# Substitutions in a nanobody against a rhodanese domain-containing protein

Our target is a rhodanese domain-containing protein from Alphaproteobacteria.

Here is its sequence: MAEMLTLAALAAHPERFHLIDVRDAEDYAAAHVTGAVHIPLADLEARRVDIPPGKTPVTICGKGGGRSAEGAGMLRKHDHPDALWLEGGTTGWLAQNP

And here is the starting nanobody, numbered sequentially along the chain: QVQLVESGGGLVQAGGSLRLSCAASGFTSSIIEMGWYRQAPGKQRELVAAISSKGITAYADFVKGRFTISRGNAKNTVYLQMNSLSVEDTAVYYCATLGLPGPSLPFRYYWGQGTQVTVSS

This is the structural model for those sequences.
Amino acid sequence: MAEMLTLAALAAHPERFHLIDVRDAEDYAAAHVTGAVHIPLADLEARRVDIPPGKTPVTICGKGGGRSAEGAGMLRKHDHPDALWLEGGTTGWLAQNP
Amino acid sequence: QVQLVESGGGLVQAGGSLRLSCAASGFTSSIIEMGWYRQAPGKQRELVAAISSKGITAYADFVKGRFTISRGNAKNTVYLQMNSLSVEDTAVYYCATLGLPGPSLPFRYYWGQGTQVTVSS
């Protein structure tokens, strides 16, 4: 099971994380966490090489868990053993954007 | 080298209080967050409370104002004050840190061994 990053930890240290929105393109275009890059879940495994070293990858979906936990788990099985998924997803972050 | 030491667990009657403590050692820098998670038998480990290096706190919905996380005077020490305990709070409580202990260890969550909290009716 991939580990969850809390909204508080992201707010405190945004520079430490590489944010990846794994939702469909329409959802991403409508609203997303500031700074998140878009890699739909279906493409994430093939596009692992686009994830830069030096920051912890964090997958983000609409409400957290689900697709983002699946994406983080896949990344942990390959070259990103530190991958996390974001508590509350896009909805949670935008509601509490401190 | 990394070590998280929990204390303060035990048996308490419903309605009572406990204070859990955790001291983390082996971190040279870069602790982003410390927190408490719990796991009851047959259930998944779940967040209870967390506090970031900048003092931003997070609480699970089931806490409902009953628990308070705080940082101690000693570096890398956190407390969980647990009030109004009920039988549903019975679990093993784990201290966790998110951070980078040093050049030979990766950035990730590090976990303590857990401390048992048992609430009797």

Every structure and every effect on binding that follows comes from a computer prediction, and none has been measured.

## Leucine 98 to isoleucine

We begin in the binder's CDR3 loop, where leucine 98 to isoleucine is predicted to destabilize the complex. Leu98 only grazes the target's Leu5, Ala9 and Phe17, yet with isoleucine the binder cannot be placed reliably. Isoleucine branches closer to the backbone, which may disturb the base of the loop. The starting sequence remains our baseline, the best design so far.

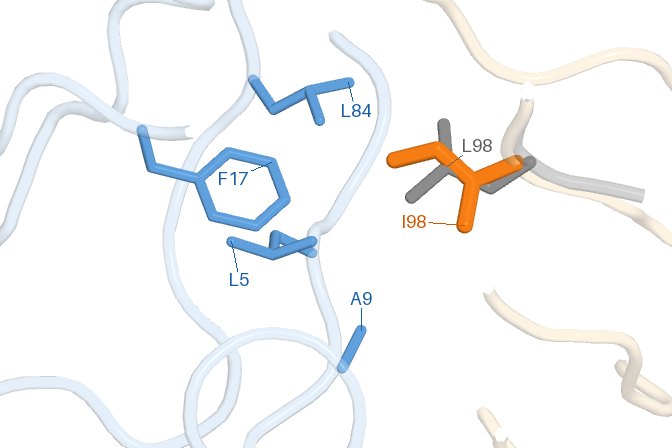
Leucine 98 to isoleucine, with the old side chain in gray, the new one in orange, and target Leu5, Ala9, Phe17 and Leu84 in blue. Each close-up shows one of several predicted models, with close polar atoms joined by dashes; the text goes by what most predictions agree on, which may be fewer bonds.

## Isoleucine 56 to valine and tyrosine 109 to arginine

If we change isoleucine 56 to valine and tyrosine 109 to arginine, binding is likely to be poorer. In the baseline, Ile56 in CDR2 rests on target Ala8, while Tyr109 in CDR3 lies against target Glu3 and Leu84 and hydrogen-bonds to the backbone of Met4. You might expect arginine to pair with that glutamate, but the mutant has no trustworthy pose. Losing the ring may be the problem, though we cannot separate the two substitutions.

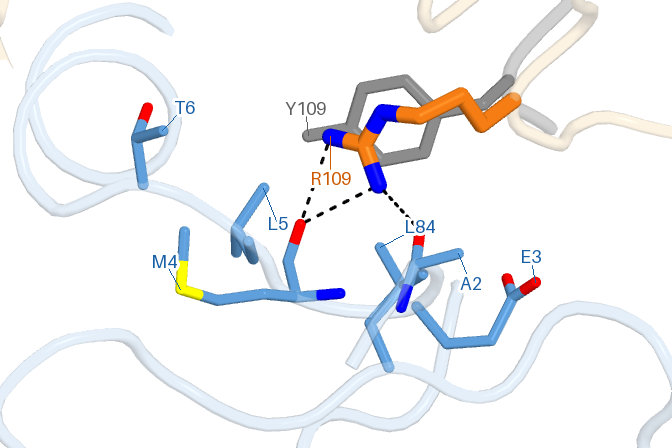
Tyrosine 109 to arginine, beside target Ala2, Glu3, Met4, Leu5, Thr6 and Leu84.

## Serine 53 to aspartate

Now take serine 53 to aspartate, in CDR2. Predicted affinity improves. Serine already hydrogen-bonds to target His13, and aspartate keeps that bond while also pressing against the histidine. A carboxylate is a strong hydrogen-bond acceptor, which plausibly makes it the better partner. Elsewhere, binder Phe107 loses its contact with target Thr56. Asp53 goes into the baseline.

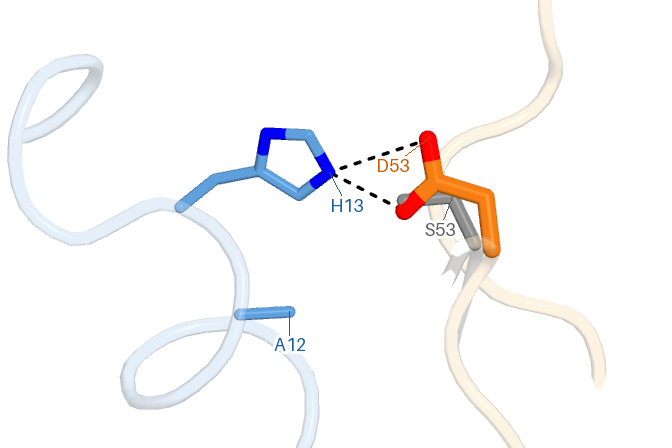
Serine 53 to aspartate, with target Ala12 and His13.

## Lysine 54 to glycine and tyrosine 109 to phenylalanine

Together, lysine 54 to glycine and tyrosine 109 to phenylalanine stabilize the modelled complex. In CDR2, Lys54 touches target Ala12 and hydrogen-bonds to its backbone, whereas glycine makes no lasting contact. At binder position 109, the hydrogen bond to the target's Met4 backbone disappears, and the ring goes from lying on target Glu3 and Met4 to lying on Glu3 and Leu84.

The whole pose shifts, too. Binder Tyr37 reaches target Glu3 and the Met4 backbone, binder Glu33 leaves target Ala9 and bonds to the Thr6 backbone, and binder Asp53 sits less snugly against target His13. The more hydrophobic ring may suit this patch, or glycine may let CDR2 settle differently. We carry both forward.

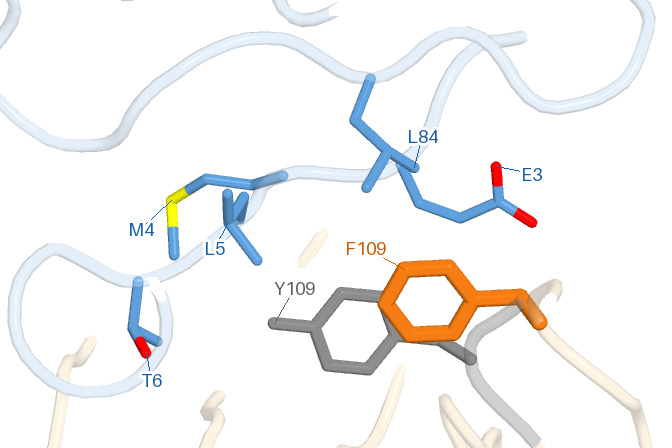
Tyrosine 109 to phenylalanine, among target Glu3, Met4, Leu5, Thr6 and Leu84.

## Serine 52 to threonine

If we change serine 52 to threonine, binding is likely to be better. This CDR2 serine only brushes target Thr6, Ala8 and Ala9, while threonine sits against Ala8. Its extra methyl group probably fills a small gap beside the alanine. The recently gained contacts of binder Tyr37 drop away, as does the bond from binder Glu33 to the target's Thr6 backbone, so those seem dispensable. Thr52 joins Asp53, Gly54 and Phe109 in the baseline.

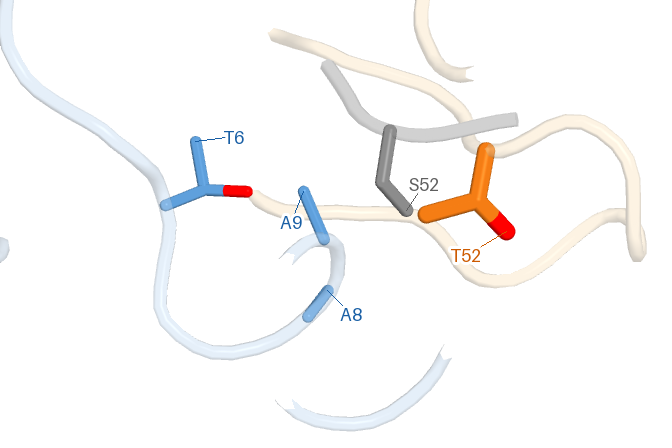
Serine 52 to threonine, with target Thr6, Ala8 and Ala9.

## Phenylalanine 107 to aspartate

Back in CDR3, phenylalanine 107 to aspartate destabilizes the predicted complex. The ring lies against target Arg16 and Phe17. Aspartate trades this for a salt bridge with Arg16 and a hydrogen bond from its own backbone to target Thr56, and binder Pro106 comes up against target Thr56 and Asp82. Apparently these gains do not repay the lost hydrophobic contact, so we keep the baseline.

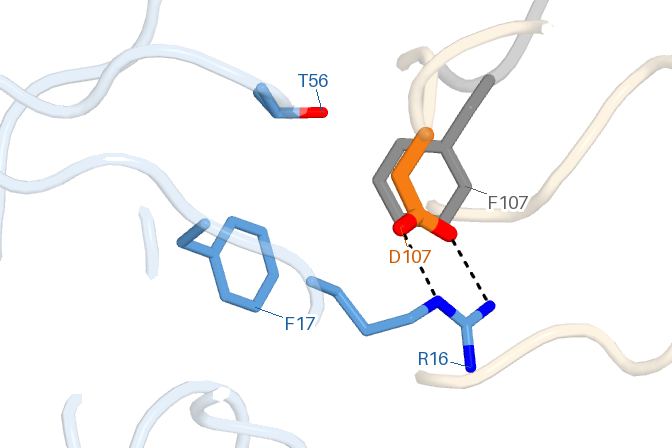
Phenylalanine 107 to aspartate, with target Arg16, Phe17 and Thr56.

## Phenylalanine 107 to glutamate

Next is phenylalanine 107 to glutamate. Computed affinity worsens sharply. The longer acid keeps contact with target Arg16 and Phe17, and it makes the same salt bridge and backbone hydrogen bond as aspartate. Binder Ile56 and Leu98 also close in on target Ala8 and Phe17, respectively. These contacts do not explain the drop. One possibility is the cost of stripping water from a charge beside an aromatic ring.

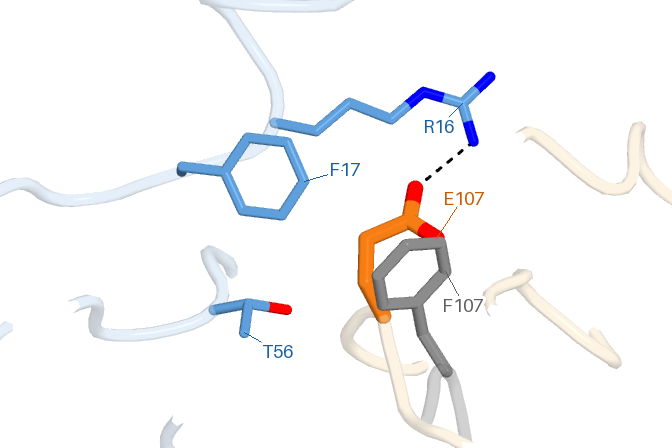
Phenylalanine 107 to glutamate, with target Arg16, Phe17 and Thr56.

## Isoleucine 56 to leucine

If we change isoleucine 56 to leucine, binding is likely to be comparable. Isoleucine now only skims target Ala8, and leucine skims Ala8 and Ala12, while binder Thr52 gains a contact with Ala12. Exchanging one loosely engaged hydrophobic side chain for another seems to matter little, and the baseline keeps Ile56.

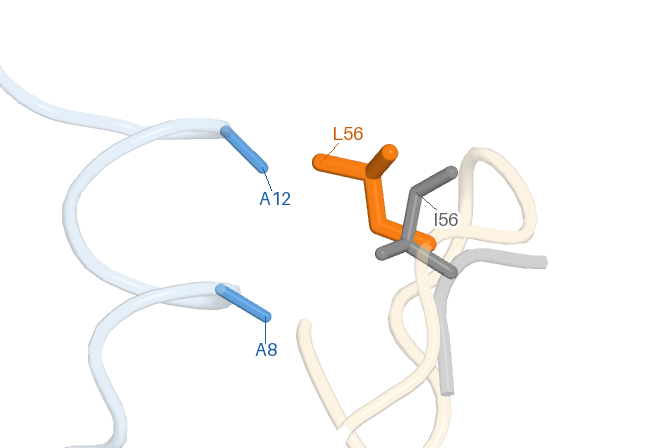
Isoleucine 56 to leucine, near target Ala8 and Ala12.

## Phenylalanine 109 to asparagine

With phenylalanine 109 to asparagine, predicted affinity falls a long way. In the current baseline, the ring spans target Glu3, Met4 and Leu84. Asparagine stays against Glu3 and hydrogen-bonds to it and to the Met4 backbone, but gives up the packing with Met4 and Leu84. New contacts from binder Arg45 to target Met1 and binder Thr52 to target Ala12 do not compensate. Covering this nonpolar patch appears to matter more than adding hydrogen bonds.

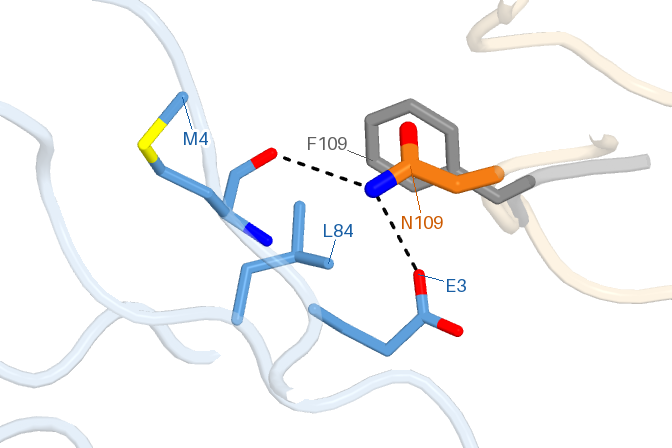
Phenylalanine 109 to asparagine, with target Glu3, Met4 and Leu84.

## Glutamate 33 to glutamine

In CDR1, glutamate 33 to glutamine strongly destabilizes the modelled complex. Glu33 rests against target Thr6 and hydrogen-bonds to it. Glutamine does the same and adds bonds to the target backbone at Met4 and Thr6, while binder Thr52 meets target Ala9 and binder Ile56 meets target Ala8. So the contacts leave this result unexplained. The negative charge may matter, although we see no salt bridge.

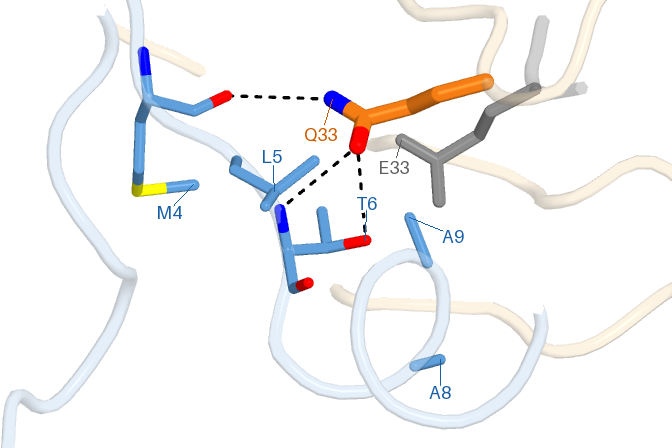
Glutamate 33 to glutamine, with target Met4, Leu5, Thr6, Ala8 and Ala9.

## Glutamate 33 to tryptophan and phenylalanine 109 to tyrosine

If we combine glutamate 33 to tryptophan with phenylalanine 109 to tyrosine, binding is likely to be far poorer. The baseline residues engage target Thr6 and the patch around Leu84, but the mutant's placement is too uncertain for a comparison. Earlier designs dock with Tyr109, so I suspect the bulky tryptophan, although this pair cannot prove it.

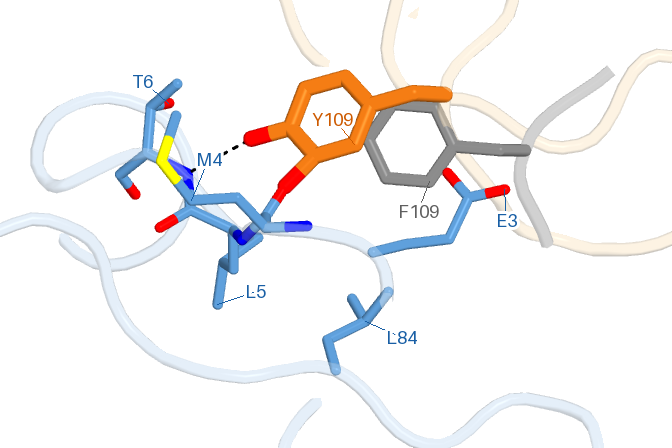
Phenylalanine 109 to tyrosine, with target Glu3, Met4, Leu5, Thr6 and Leu84.

## Threonine 52 to phenylalanine, leucine 98 to isoleucine, phenylalanine 107 to tyrosine and phenylalanine 109 to lysine

With these four substitutions together, predicted affinity is much worse. No dependable pose emerges, so we reason from the baseline. A ring may not fit where Thr52 meets target Ala8, and lysine puts a charge where Phe109 covers target Met4 and Leu84. The other two substitutions alter residues beside target Phe17. We cannot assign the loss to any one of them.

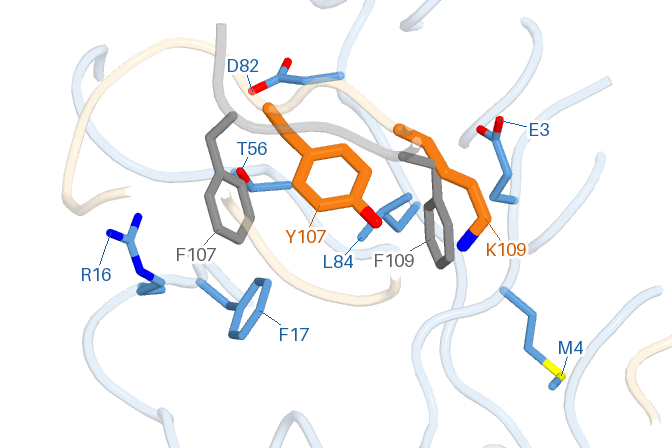
Phenylalanine 107 to tyrosine and phenylalanine 109 to lysine, with the mutant laid onto the earlier pose near target Glu3, Met4, Arg16, Phe17 and Leu84.

## Aspartate 53 to asparagine

Aspartate 53 to asparagine is expected to destabilize the complex severely. The hydrogen bond to target His13 goes, and asparagine finds no stable partner. The binder shifts, with its Glu33 and Tyr37 bonding to the target backbone at Thr6 and Met4, respectively, and its Ile56 meeting target Ala8. Since the two side chains are nearly the same size, the carboxylate itself probably helps anchor CDR2.

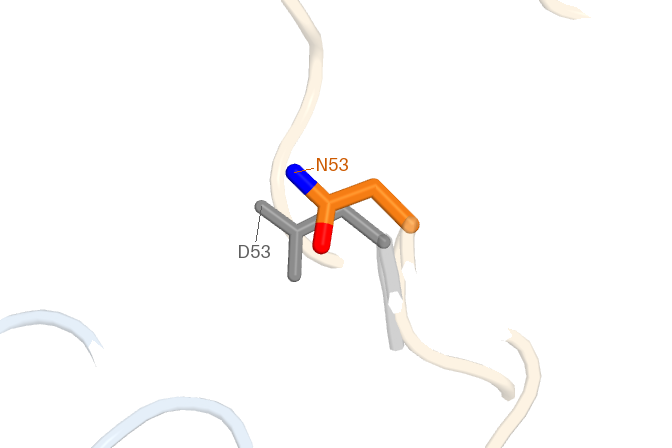
Aspartate 53 to asparagine, with the old binder laid onto the new pose and no target residue near enough to draw.

## Phenylalanine 107 to arginine

If we change phenylalanine 107 to arginine, binding is likely to be much poorer. The contacts with target Arg16 and Phe17 give way to a hydrogen bond with the backbone of the target's own Gly54, although binder Leu98 moves against Phe17. Repulsion from Arg16 may contribute, but remember that both acids also lose here. The simpler inference is that this site prefers a nonpolar side chain.

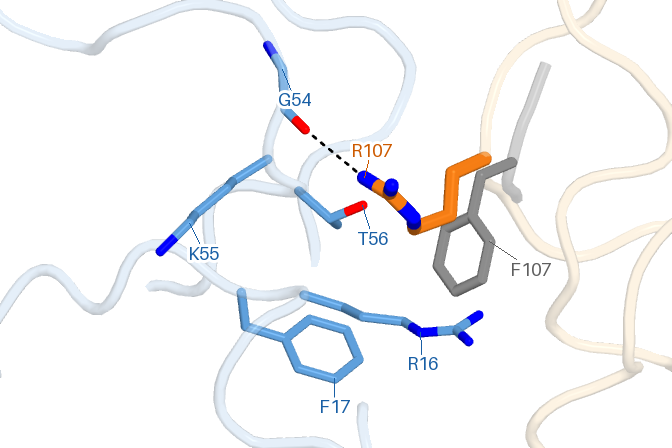
Phenylalanine 107 to arginine, with target Arg16, Phe17, Gly54, Lys55 and Thr56.

## Isoleucine 32 to methionine, alanine 50 to histidine, aspartate 53 to threonine and phenylalanine 107 to tyrosine

This mutant carries all four substitutions, and its computed affinity drops steeply. Its position on the target is unresolved. In the baseline, Ile32 in CDR1 nestles against target His13, Arg16 and Phe17, Ala50 in CDR2 just reaches target Thr6, and Phe107 shares Arg16 and Phe17. Losing the Asp53 carboxylate beside target His13 is one plausible cause, and crowding by the new histidine is another, but neither is isolated here.

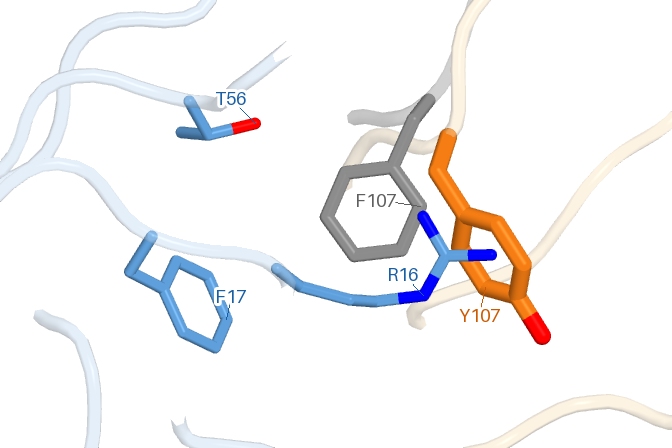
Phenylalanine 107 to tyrosine, with the mutant laid onto the earlier pose beside target Arg16, Phe17 and Thr56.

## Leucine 98 to isoleucine on the current baseline

On this baseline, leucine 98 to isoleucine greatly destabilizes the predicted complex. This time we have a pose, and both side chains make only glancing contact with target Leu5, Phe17 and Leu84. Binder Ile56 even gains a contact with target Ala8. Nothing there accounts for the loss, though an effect of branching on the shape of CDR3 would fit both this mutant and our first.

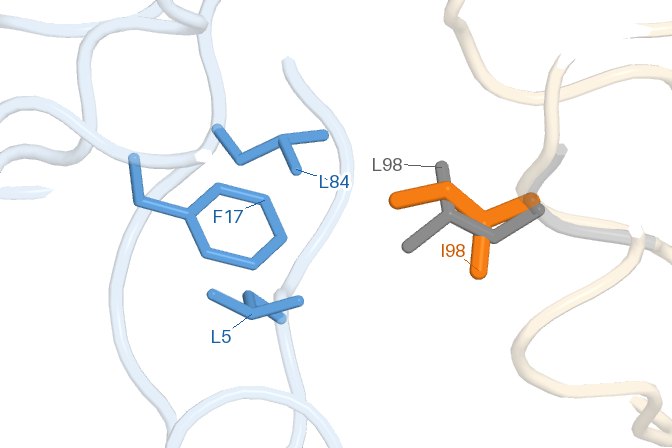
Leucine 98 to isoleucine, with target Leu5, Phe17 and Leu84.

## Threonine 52 to serine and phenylalanine 109 to tyrosine

If we return threonine 52 to serine and phenylalanine 109 to tyrosine, binding is likely to be far poorer. Serine loosens the contact with target Ala8. Tyrosine keeps target Glu3 and Leu84, but exchanges packing against Met4 for a hydrogen bond to its backbone. Binder Ile56 and Phe107 regain target Ala8 and Thr56, respectively. We have seen threonine beat serine on its own, so that reversal probably contributes, while the tyrosine's share is uncertain.

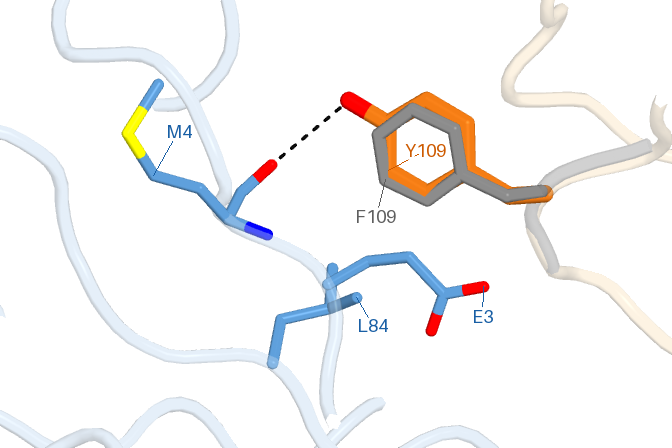
Phenylalanine 109 to tyrosine, with target Glu3, Met4 and Leu84.

## Glycine 54 to lysine, isoleucine 56 to leucine, leucine 105 to serine and phenylalanine 107 to leucine

With these four substitutions together, predicted affinity improves. Lys54 again touches target Ala12 and bonds to its backbone, where glycine has no lasting contact. Leu56 settles on target Ala11 and Ala12, replacing isoleucine's faint touch on Ala8. Binder Thr52 also gains Ala12, and binder Ala58 meets target Thr6.

In CDR3, neither leucine nor serine at position 105 engages the target steadily, and Leu107 keeps target Phe17 while releasing Arg16. A closer fit of CDR2 along the target's helical alanines may explain the gain. But Leu56 alone makes little difference, and we cannot credit any single substitution. All four enter the baseline.

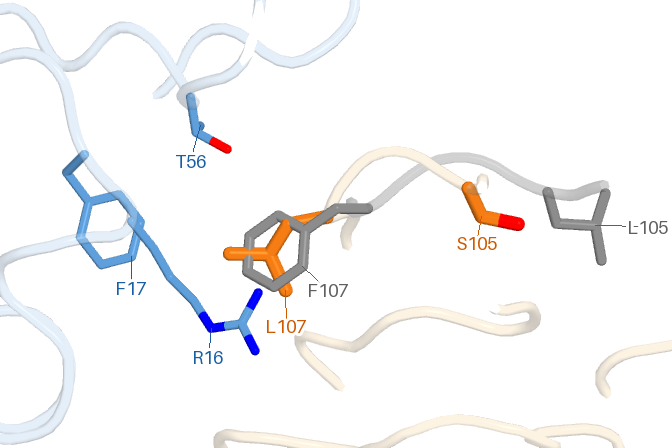
Phenylalanine 107 to leucine and leucine 105 to serine, with target Arg16, Phe17 and Thr56.

## The substitutions carried forward

That mutant is our best design overall, with a confidently modelled interface and far better predicted binding than the starting nanobody. It carries Thr52, Asp53, Leu56, Ser105, Leu107 and Phe109, with the original Lys54 restored.

Here is its sequence: QVQLVESGGGLVQAGGSLRLSCAASGFTSSIIEMGWYRQAPGKQRELVAAITDKGLTAYADFVKGRFTISRGNAKNTVYLQMNSLSVEDTAVYYCATLGLPGPSSPLRFYWGQGTQVTVSS

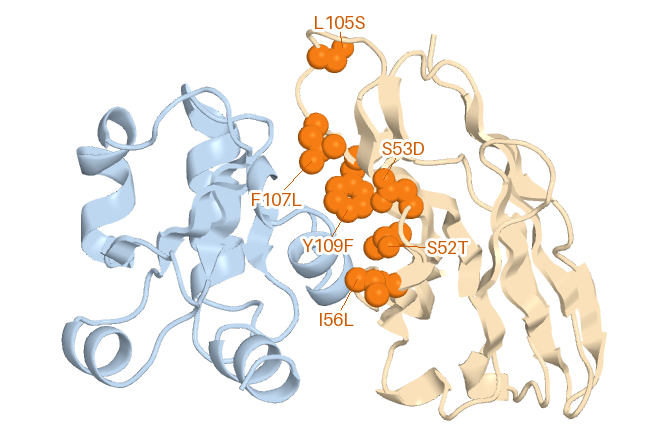
The whole final complex, with the target in pale blue, the binder in pale orange, and side chains that differ from the start as orange spheres.

## What this target wants from a binder

Along the target's stretch from Ala8 to His13, the predictions favor a close-fitting CDR2. That means threonine at binder position 52 against the alanines, and aspartate at 53 to pair with the histidine. Lys54 and Leu56 add contacts in the best design, although glycine and isoleucine, respectively, are tolerated.

In CDR3, they favor hydrophobic side chains: phenylalanine at 109 across target Glu3, Met4 and Leu84, phenylalanine or leucine at 107 against target Phe17, and leucine at 98. In CDR1, they favor keeping Glu33 on target Thr6. Binder Ile32, Leu47 and Trp111 also touch the target in both the starting and final designs, but none is tested alone.

The predictions argue against a charge of either sign at 107, giving up the ring at 109, isoleucine at 98, and amides in place of the acids at 33 and 53. Be especially wary of trading nonpolar contact for a hydrogen bond or salt bridge at 107 or 109, because those trades lower predicted binding even when the new interaction forms.